An antibody Fv against an Amycolatopsis DUF6917 protein

The target is a DUF6917 domain-containing protein from Amycolatopsis, and its site is a patch of strands and neighbouring loops. Every structure and every verdict on binding here comes from computation, not experiment.

Target sequence: MVKVLVHRRDDRGMSLEPFASRCVRAGEVHELVTTSHDDTEPGARIDHVGFLGFAEIDRAGVIDRGDEVWIGGELVGTVLGFDGCHFPNHYNILIHTALPVTGEGIGLKPEREVCFRGRW

Starting Fv, numbered sequentially along each chain: VH: EVQLVESGGGLVQPGGSLRLSCAASGFTFDNYIDHWVRQAPGKGLEWVASITSETGYISYADSVKGRFTISADTSKNTAYLQMNSLRAEDTAVYYCARSVYTEESYNLALEYWGQGTLVTVSS VL: DIQMTQSPSSLSASVGDRVTITCRASQSSFNIHAWYQQKPGKAPKLLIYSADTLQSGVPSRFSGSRSGTDFTLTISSLQPEDFATYYCQQASLTDLLVTFGQGTKVEIK

A model of the two together, with the target as the first chain:
Amino acid sequence: MVKVLVHRRDDRGMSLEPFASRCVRAGEVHELVTTSHDDTEPGARIDHVGFLGFAEIDRAGVIDRGDEVWIGGELVGTVLGFDGCHFPNHYNILIHTALPVTGEGIGLKPEREVCFRGRW
Amino acid sequence: EVQLVESGGGLVQPGGSLRLSCAASGFTFDNYIDHWVRQAPGKGLEWVASITSETGYISYADSVKGRFTISADTSKNTAYLQMNSLRAEDTAVYYCARSVYTEESYNLALEYWGQGTLVTVSS
Amino acid sequence: DIQMTQSPSSLSASVGDRVTITCRASQSSFNIHAWYQQKPGKAPKLLIYSADTLQSGVPSRFSGSRSGTDFTLTISSLQPEDFATYYCQQASLTDLLVTFGQGTKVEIK
């Protein structure tokens, strides 16, 4: 984590992209966003969100829908998908959680490691 | 002063149905989670189901999935537990409880409890 | 699935003793780890939330701590009114699944 956020939005208006996966390169910075929305239809509107913060990618790889998101060795949620409202600069990585949680609200700190783990 | 009051417990035959209610009063928080927790005679606490006020997110214990339905009417500040296909092992005191939280602190502890309502499933 | 293993299942102690009860979670998550006291015929009462934060109105002889997935409730000087059963609890942030430990019955000699 390179920046931790504390705010939420009830009307953010994110739109779920159709892709179930994303390739990422080392050095990319992406925003981590939580939601209790669970509709995976392409273009699904995601309004109720909590912002965790920004993470810099340390190792290239693929992030898939359904991957577990672990921060500082603790499970946060699972990847719902992606929102490209800031394309080509970065994507919002949407994380399904029971509540739209914020980075400060769950005690995240900068320099904590973010891991995306498949369910294999 | 805050209060949770359960109602709807009683004696029912196996395979029967029962609906529990949890009336909340005195709360000023907009963000909360209502829970049902049961305790069989002489046994420990067993979580049953939860529903969030903010998003309507619902979760169930495996032991009750497909048989029990949690719901809420926020205009009446009341949560419900519809129990169908009841079994002898569902015999317990059923408590309702409430967690309250903020965006700065996600406290999912069950801070507020009712006094419980007894459900007995017996032929 | 998060499983909570609570120990001991029961203990006997004298007034003034230091009492320690432990819980182990099968995995770590960003959620509340909490401790409850329950007296016979009564609803449970929240003692500790967020693993180590004392609930309002709870005596300071109660404290909680966390080390990884290990959680500890301590009563620094046991009082006669502390005869009760104690439960630990964890909830998953991901899917709002709640788990209680099996309980520890504290008996006072």

The site includes the target's Glu74 to Gly77 strand, a largely nonpolar loop from Thr97 to Ile106, and Arg8. Residues labelled heavy or light belong to the antibody, and all others to the target. Each candidate is made from and compared with the baseline, the best design so far.

Light S28M/F30K is predicted to be harmless. In CDR-L1, light Phe30 rests against Ile71, Glu74, Val76, Ile106 and Leu108. Lysine gives up much of that packing but forms a salt bridge with Glu74 and hydrogen bonds to the target backbone, which may compensate. Light residue 28 stays peripheral, and the baseline stands.

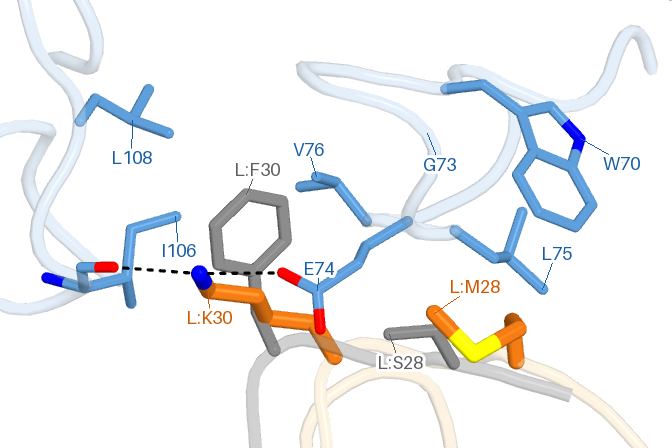
Light S28M/F30K near target Glu74, Val76 and Ile106, with old side chains gray, new ones orange and target residues blue. Throughout, dashed lines are the polar contacts of just the one model drawn; the text goes by what most predictions agree on, which may be fewer bonds.

Heavy T52D makes no appreciable predicted difference. Threonine and aspartate both lie against Leu99 from CDR-H2, and the new charge finds no partner.

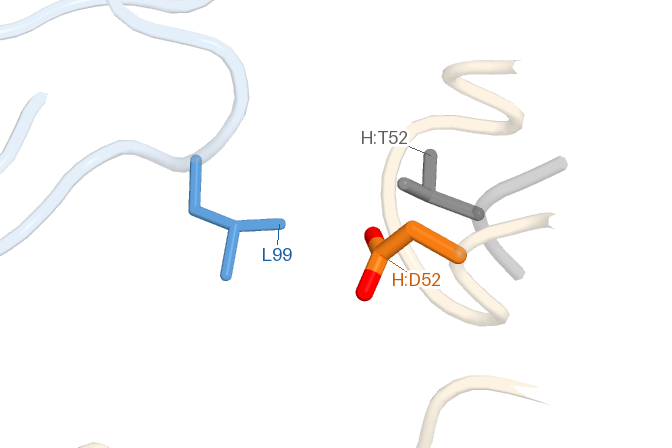
Heavy T52D beside target Leu99.

With heavy E54M, the predicted effect is neutral. Glutamate pairs with Arg8 and touches Pro100, but also sits near the negative Asp10. Methionine simply leans on Asp10, so relief of repulsion and new contacts nearby may offset the lost salt bridge.

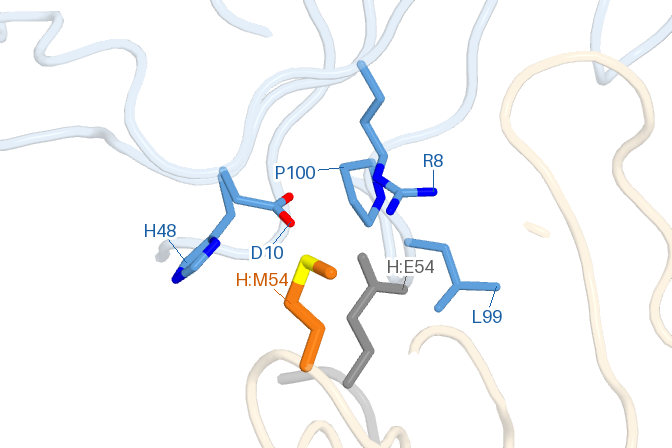
Heavy E54M with target Arg8, Asp10 and Pro100.

Heavy Y106G with light F30Y/L93Q is predicted to bind worse. In the baseline, heavy Tyr106 of CDR-H3 covers Leu99, Val101, Gly105 and Ile106 and hydrogen bonds to the Pro100 backbone. Glycine removes that side chain, while both light substitutions add polarity near nonpolar target residues. The candidate cannot be placed reliably, so its contacts are unknown and no single substitution can be blamed.

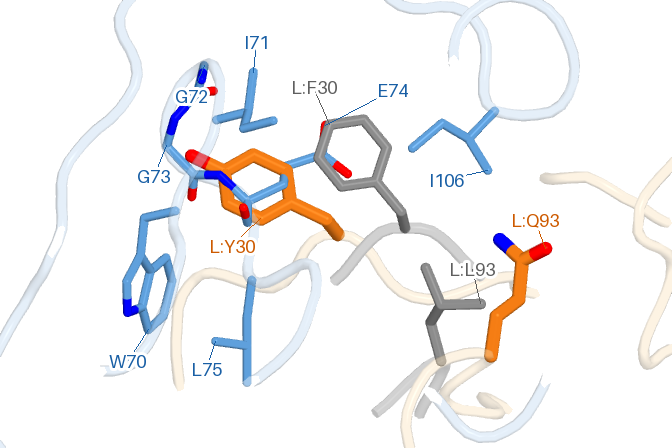
Light F30Y/L93Q laid onto the baseline pose, near target Ile71, Glu74 and Ile106.

Heavy Y106V/L108W comes out level by the score. Valine keeps Val101, Gly105 and Ile106 covered and trades the Pro100 hydrogen bond for a backbone bond to Gly105. It loses Leu99, but heavy Trp108 now reaches that residue, plausibly taking over part of tyrosine's job.

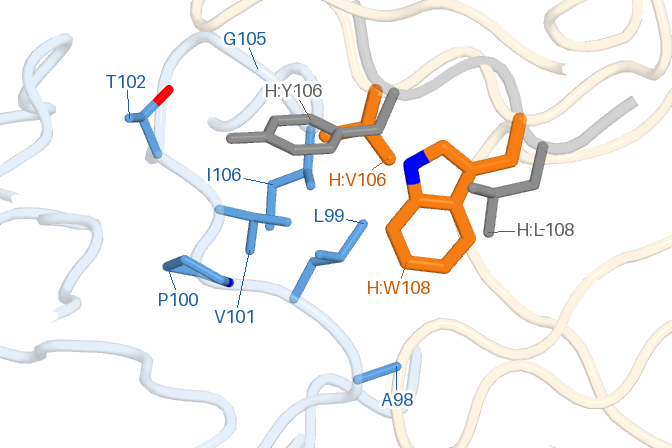
Heavy Y106V/L108W against target Leu99, Val101, Gly105 and Ile106.

Light S28P is predicted to be harmless. Like serine, proline only grazes the target around Trp70 and Gly73, so little seems to be at stake.

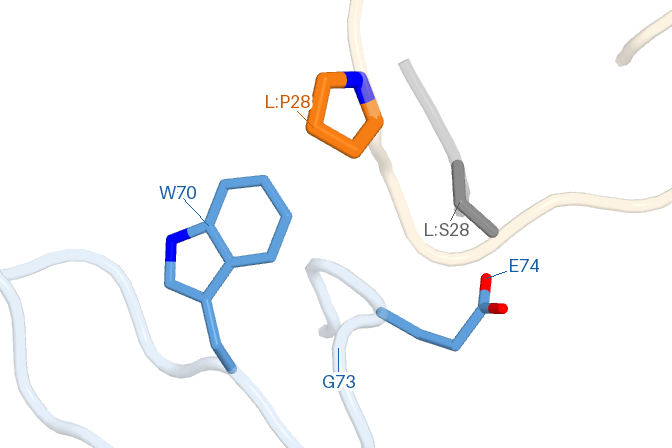
Light S28P near target Trp70, Gly73 and Glu74.

Heavy E54M with light T94N leaves predicted binding about the same. The Arg8 salt bridge goes again. In CDR-L3, asparagine exchanges threonine's Gly77 contact and hydrogen bond to the Val76 backbone for contact with Leu75, while the main-chain bond to Ala98 survives.

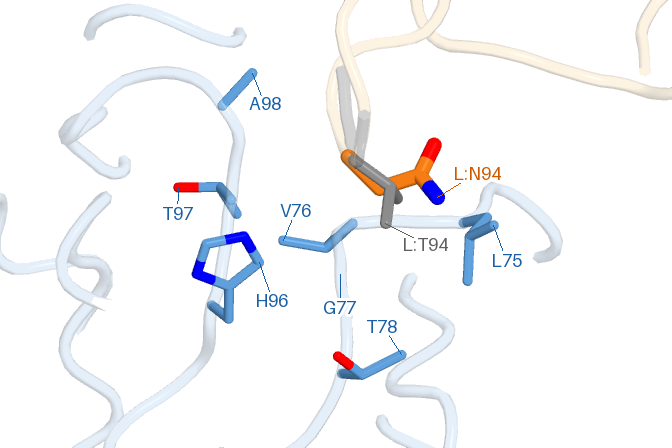
Light T94N among target Leu75, Val76, Gly77 and Ala98.

For heavy S105R with light T94E, the predicted effect is again neutral. Heavy residue 105 only brushes Gly105 in either form. Light Glu94 loses the Val76 hydrogen bond but reaches Leu75 and pairs with Arg119, apparently an even trade.

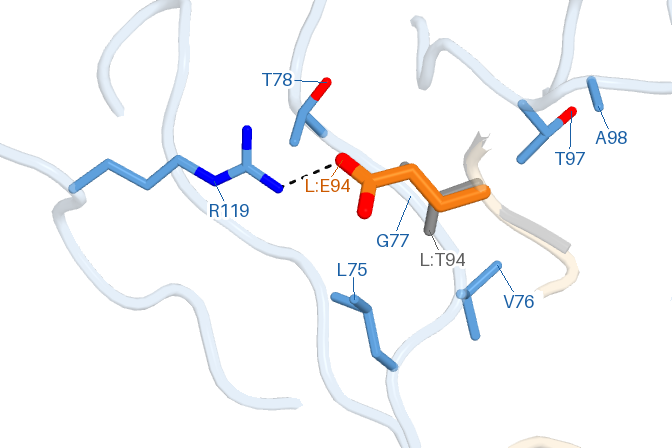
Light T94E with target Leu75, Ala98 and Arg119.

Heavy Y106N with light S28D is inferior by the score. Asparagine hydrogen bonds to Arg8 but abandons tyrosine's packing on the nonpolar loop, and light Asp28 pairs with Arg112. The pose shifts, and heavy Glu54 loses its salt bridge. Uncovering the loop is a likely cause, though the aspartate may contribute. The starting design is still the baseline.

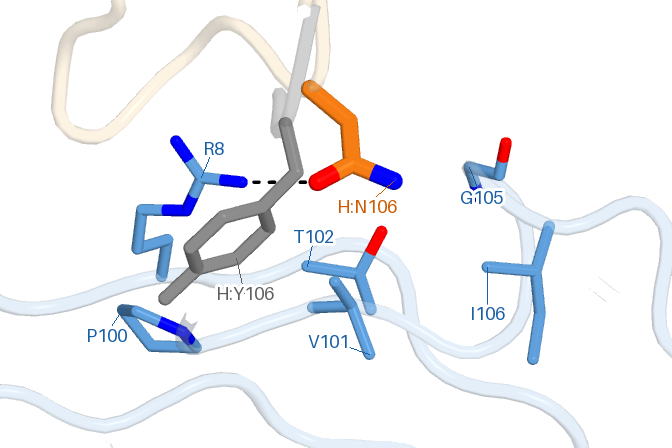
Heavy Y106N near target Arg8, Val101 and Ile106, with the old binder laid onto the new pose.

Light T94R is predicted to bind better and becomes the baseline. Arginine drops the Val76 hydrogen bond, keeps Gly77 and Ala98, and adds packing against Leu75 and a salt bridge to Glu68, despite approaching the positive Arg119. Asparagine and glutamate also reach Leu75 in candidates that gain nothing, so arginine's length or charge probably matters.

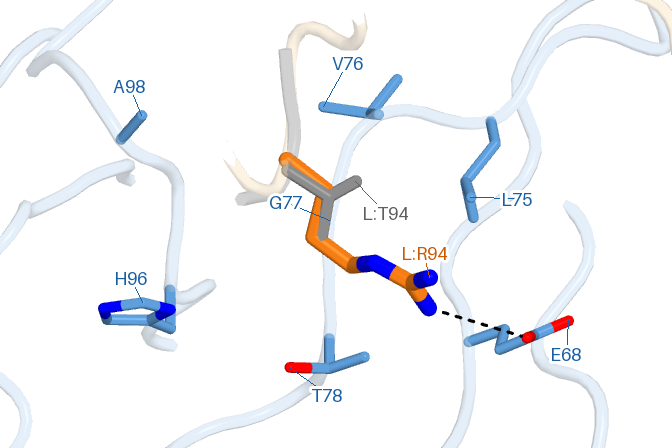
Light T94R with target Glu68, Leu75, Gly77 and Ala98.

Heavy T55N with light L93F has a positive predicted effect, and both are carried forward. Heavy Thr55 rests on His48, whereas asparagine hydrogen bonds to Ser36 and the Ala98 backbone. Light Phe93 retains leucine's contacts with Val76, Val101 and Ile106, extends to Thr97 and Leu99, and adds a main-chain bond to Leu99. A flat ring appears to suit this nonpolar surface, but either substitution could supply the gain. Light Arg94 meanwhile gains Val76 and moves away from both Glu68 and Arg119, so its salt bridge seems dispensable.

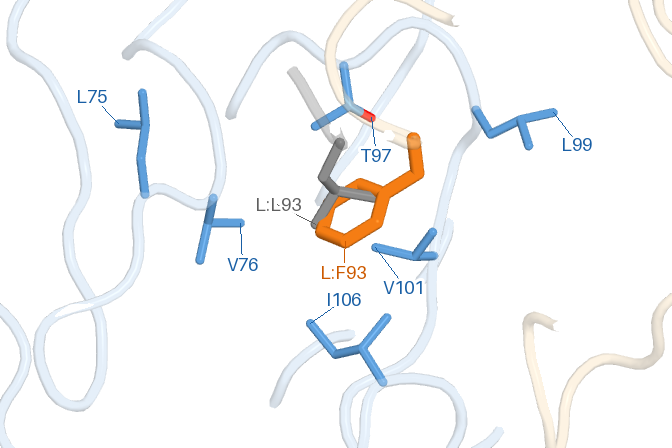
Light L93F among target Val76, Thr97, Leu99, Val101 and Ile106.

Heavy E104Y/Y106I with light D95T is superior by the score and takes over as the baseline. Heavy Glu104 hardly reaches the target, while tyrosine settles against Val6 and the target's own Glu104, replacing an acid near another acid with a packing surface. Heavy Ile106 loses the hydrogen bonds to Arg8 and Pro100 but still covers target Val101, Gly105 and Ile106. Light residue 95 remains marginal. The contacts point to heavy Tyr104, although it is never tested alone.

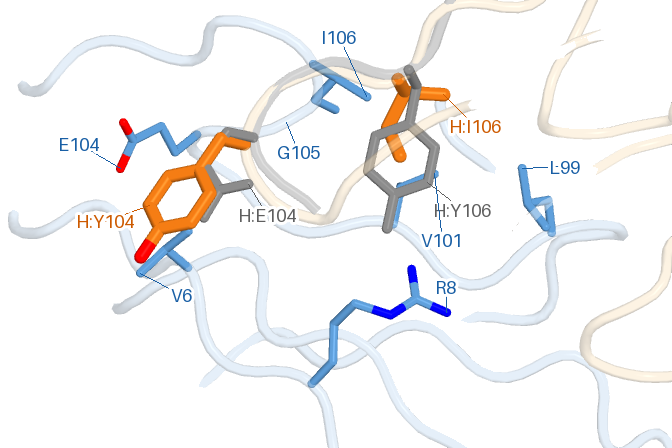
Heavy E104Y/Y106I with target Val6, Val101, Glu104 and Ile106.

Heavy Y104H/I106Y with light F93W is predicted to be harmful and is set aside. Histidine keeps Val6 but loses target Glu104, while heavy Tyr106 picks up Leu99 and the Pro100 backbone. Tryptophan touches the same residues as phenylalanine but loses the main-chain bond to Ala98, and light Phe30 comes off target Ile106. The larger ring may crowd this region, though the histidine could equally be responsible.

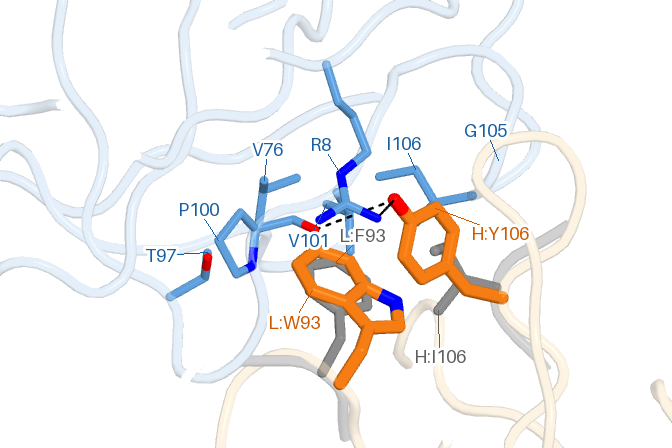
Light F93W and heavy I106Y near target Val76, Thr97, Val101 and Ile106.

Heavy I106Y with light S29N is predicted to be helpful, giving a new baseline. Tyrosine keeps isoleucine's contacts and adds Leu99 and a hydrogen bond to Arg8, as suits a ring with a polar tip. Light residue 29 makes a backbone hydrogen bond with Glu74 before and after, while light Phe30 trades target Leu108 for Leu75. The credit cannot be divided, but tyrosine now looks an unlikely cause of the preceding setback.

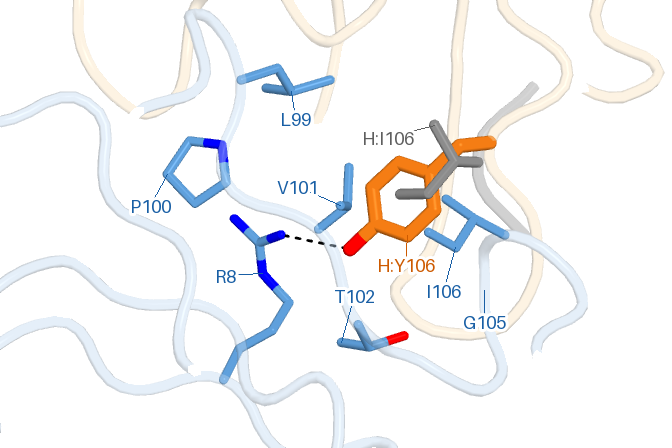
Heavy I106Y against target Arg8, Leu99, Val101 and Gly105.

Light N29R has a negative predicted effect and is not kept. Arginine lies against Leu75, but light residues 29 and 30 both lose their backbone hydrogen bonds with Glu74. Those bonds seem to be worth more than the added packing.

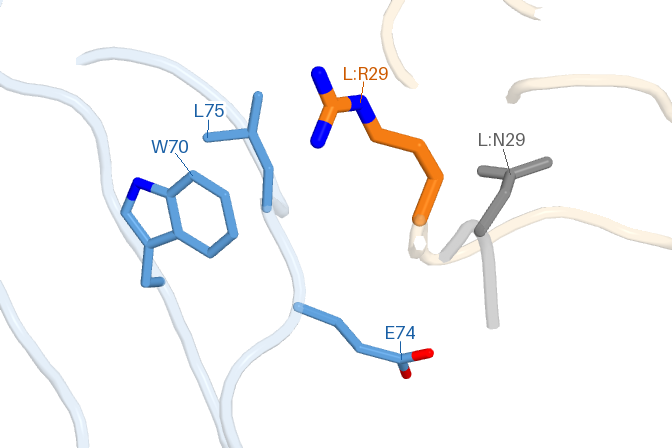
Light N29R beside target Trp70, Glu74 and Leu75.

The best design overall carries heavy T55N/E104Y and light S29N/L93F/T94R/D95T, with heavy residue 106 back at its original tyrosine. It is predicted to bind far better than the start, and its interface is modelled with confidence.

Final sequence: VH: EVQLVESGGGLVQPGGSLRLSCAASGFTFDNYIDHWVRQAPGKGLEWVASITSENGYISYADSVKGRFTISADTSKNTAYLQMNSLRAEDTAVYYCARSVYTEYSYNLALEYWGQGTLVTVSS VL: DIQMTQSPSSLSASVGDRVTITCRASQSNFNIHAWYQQKPGKAPKLLIYSADTLQSGVPSRFSGSRSGTDFTLTISSLQPEDFATYYCQQASFRTLLVTFGQGTKVEIK

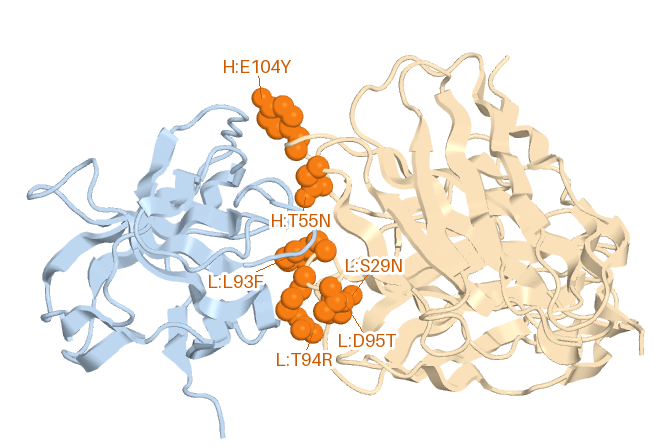
The whole final complex, with the target pale blue, the binder pale orange and side chains that differ from the start as orange spheres.

Against this target, the predictions favor covering the nonpolar surface of Val76, Leu99, Val101 and Ile106 from both chains, with phenylalanine at light 93 and tyrosine at heavy 106, supported by light Phe30 and heavy Tyr101. Valine or isoleucine can serve at heavy 106 alongside other substitutions. They also favor arginine at light 94, lying along Leu75 to Gly77, with the CDR-L3 backbone bonded to Ala98 and Leu99. Around the rim, the preferred arrangement has heavy Tyr104 against Val6 and target Glu104, heavy Asn55 hydrogen bonding to Ser36 and Ala98, and a small polar residue at light 29 that preserves the bonds to Glu74, which light Arg66 also pairs with.

The predictions argue against arginine at light 29. Less certainly, since the evidence comes from combined substitutions, they disfavor glycine or asparagine at heavy 106, glutamine or tryptophan at light 93, and histidine at heavy 104. A new salt bridge is no guarantee of better predicted binding, and the favored designs keep both the nonpolar packing and the backbone hydrogen bonds in place.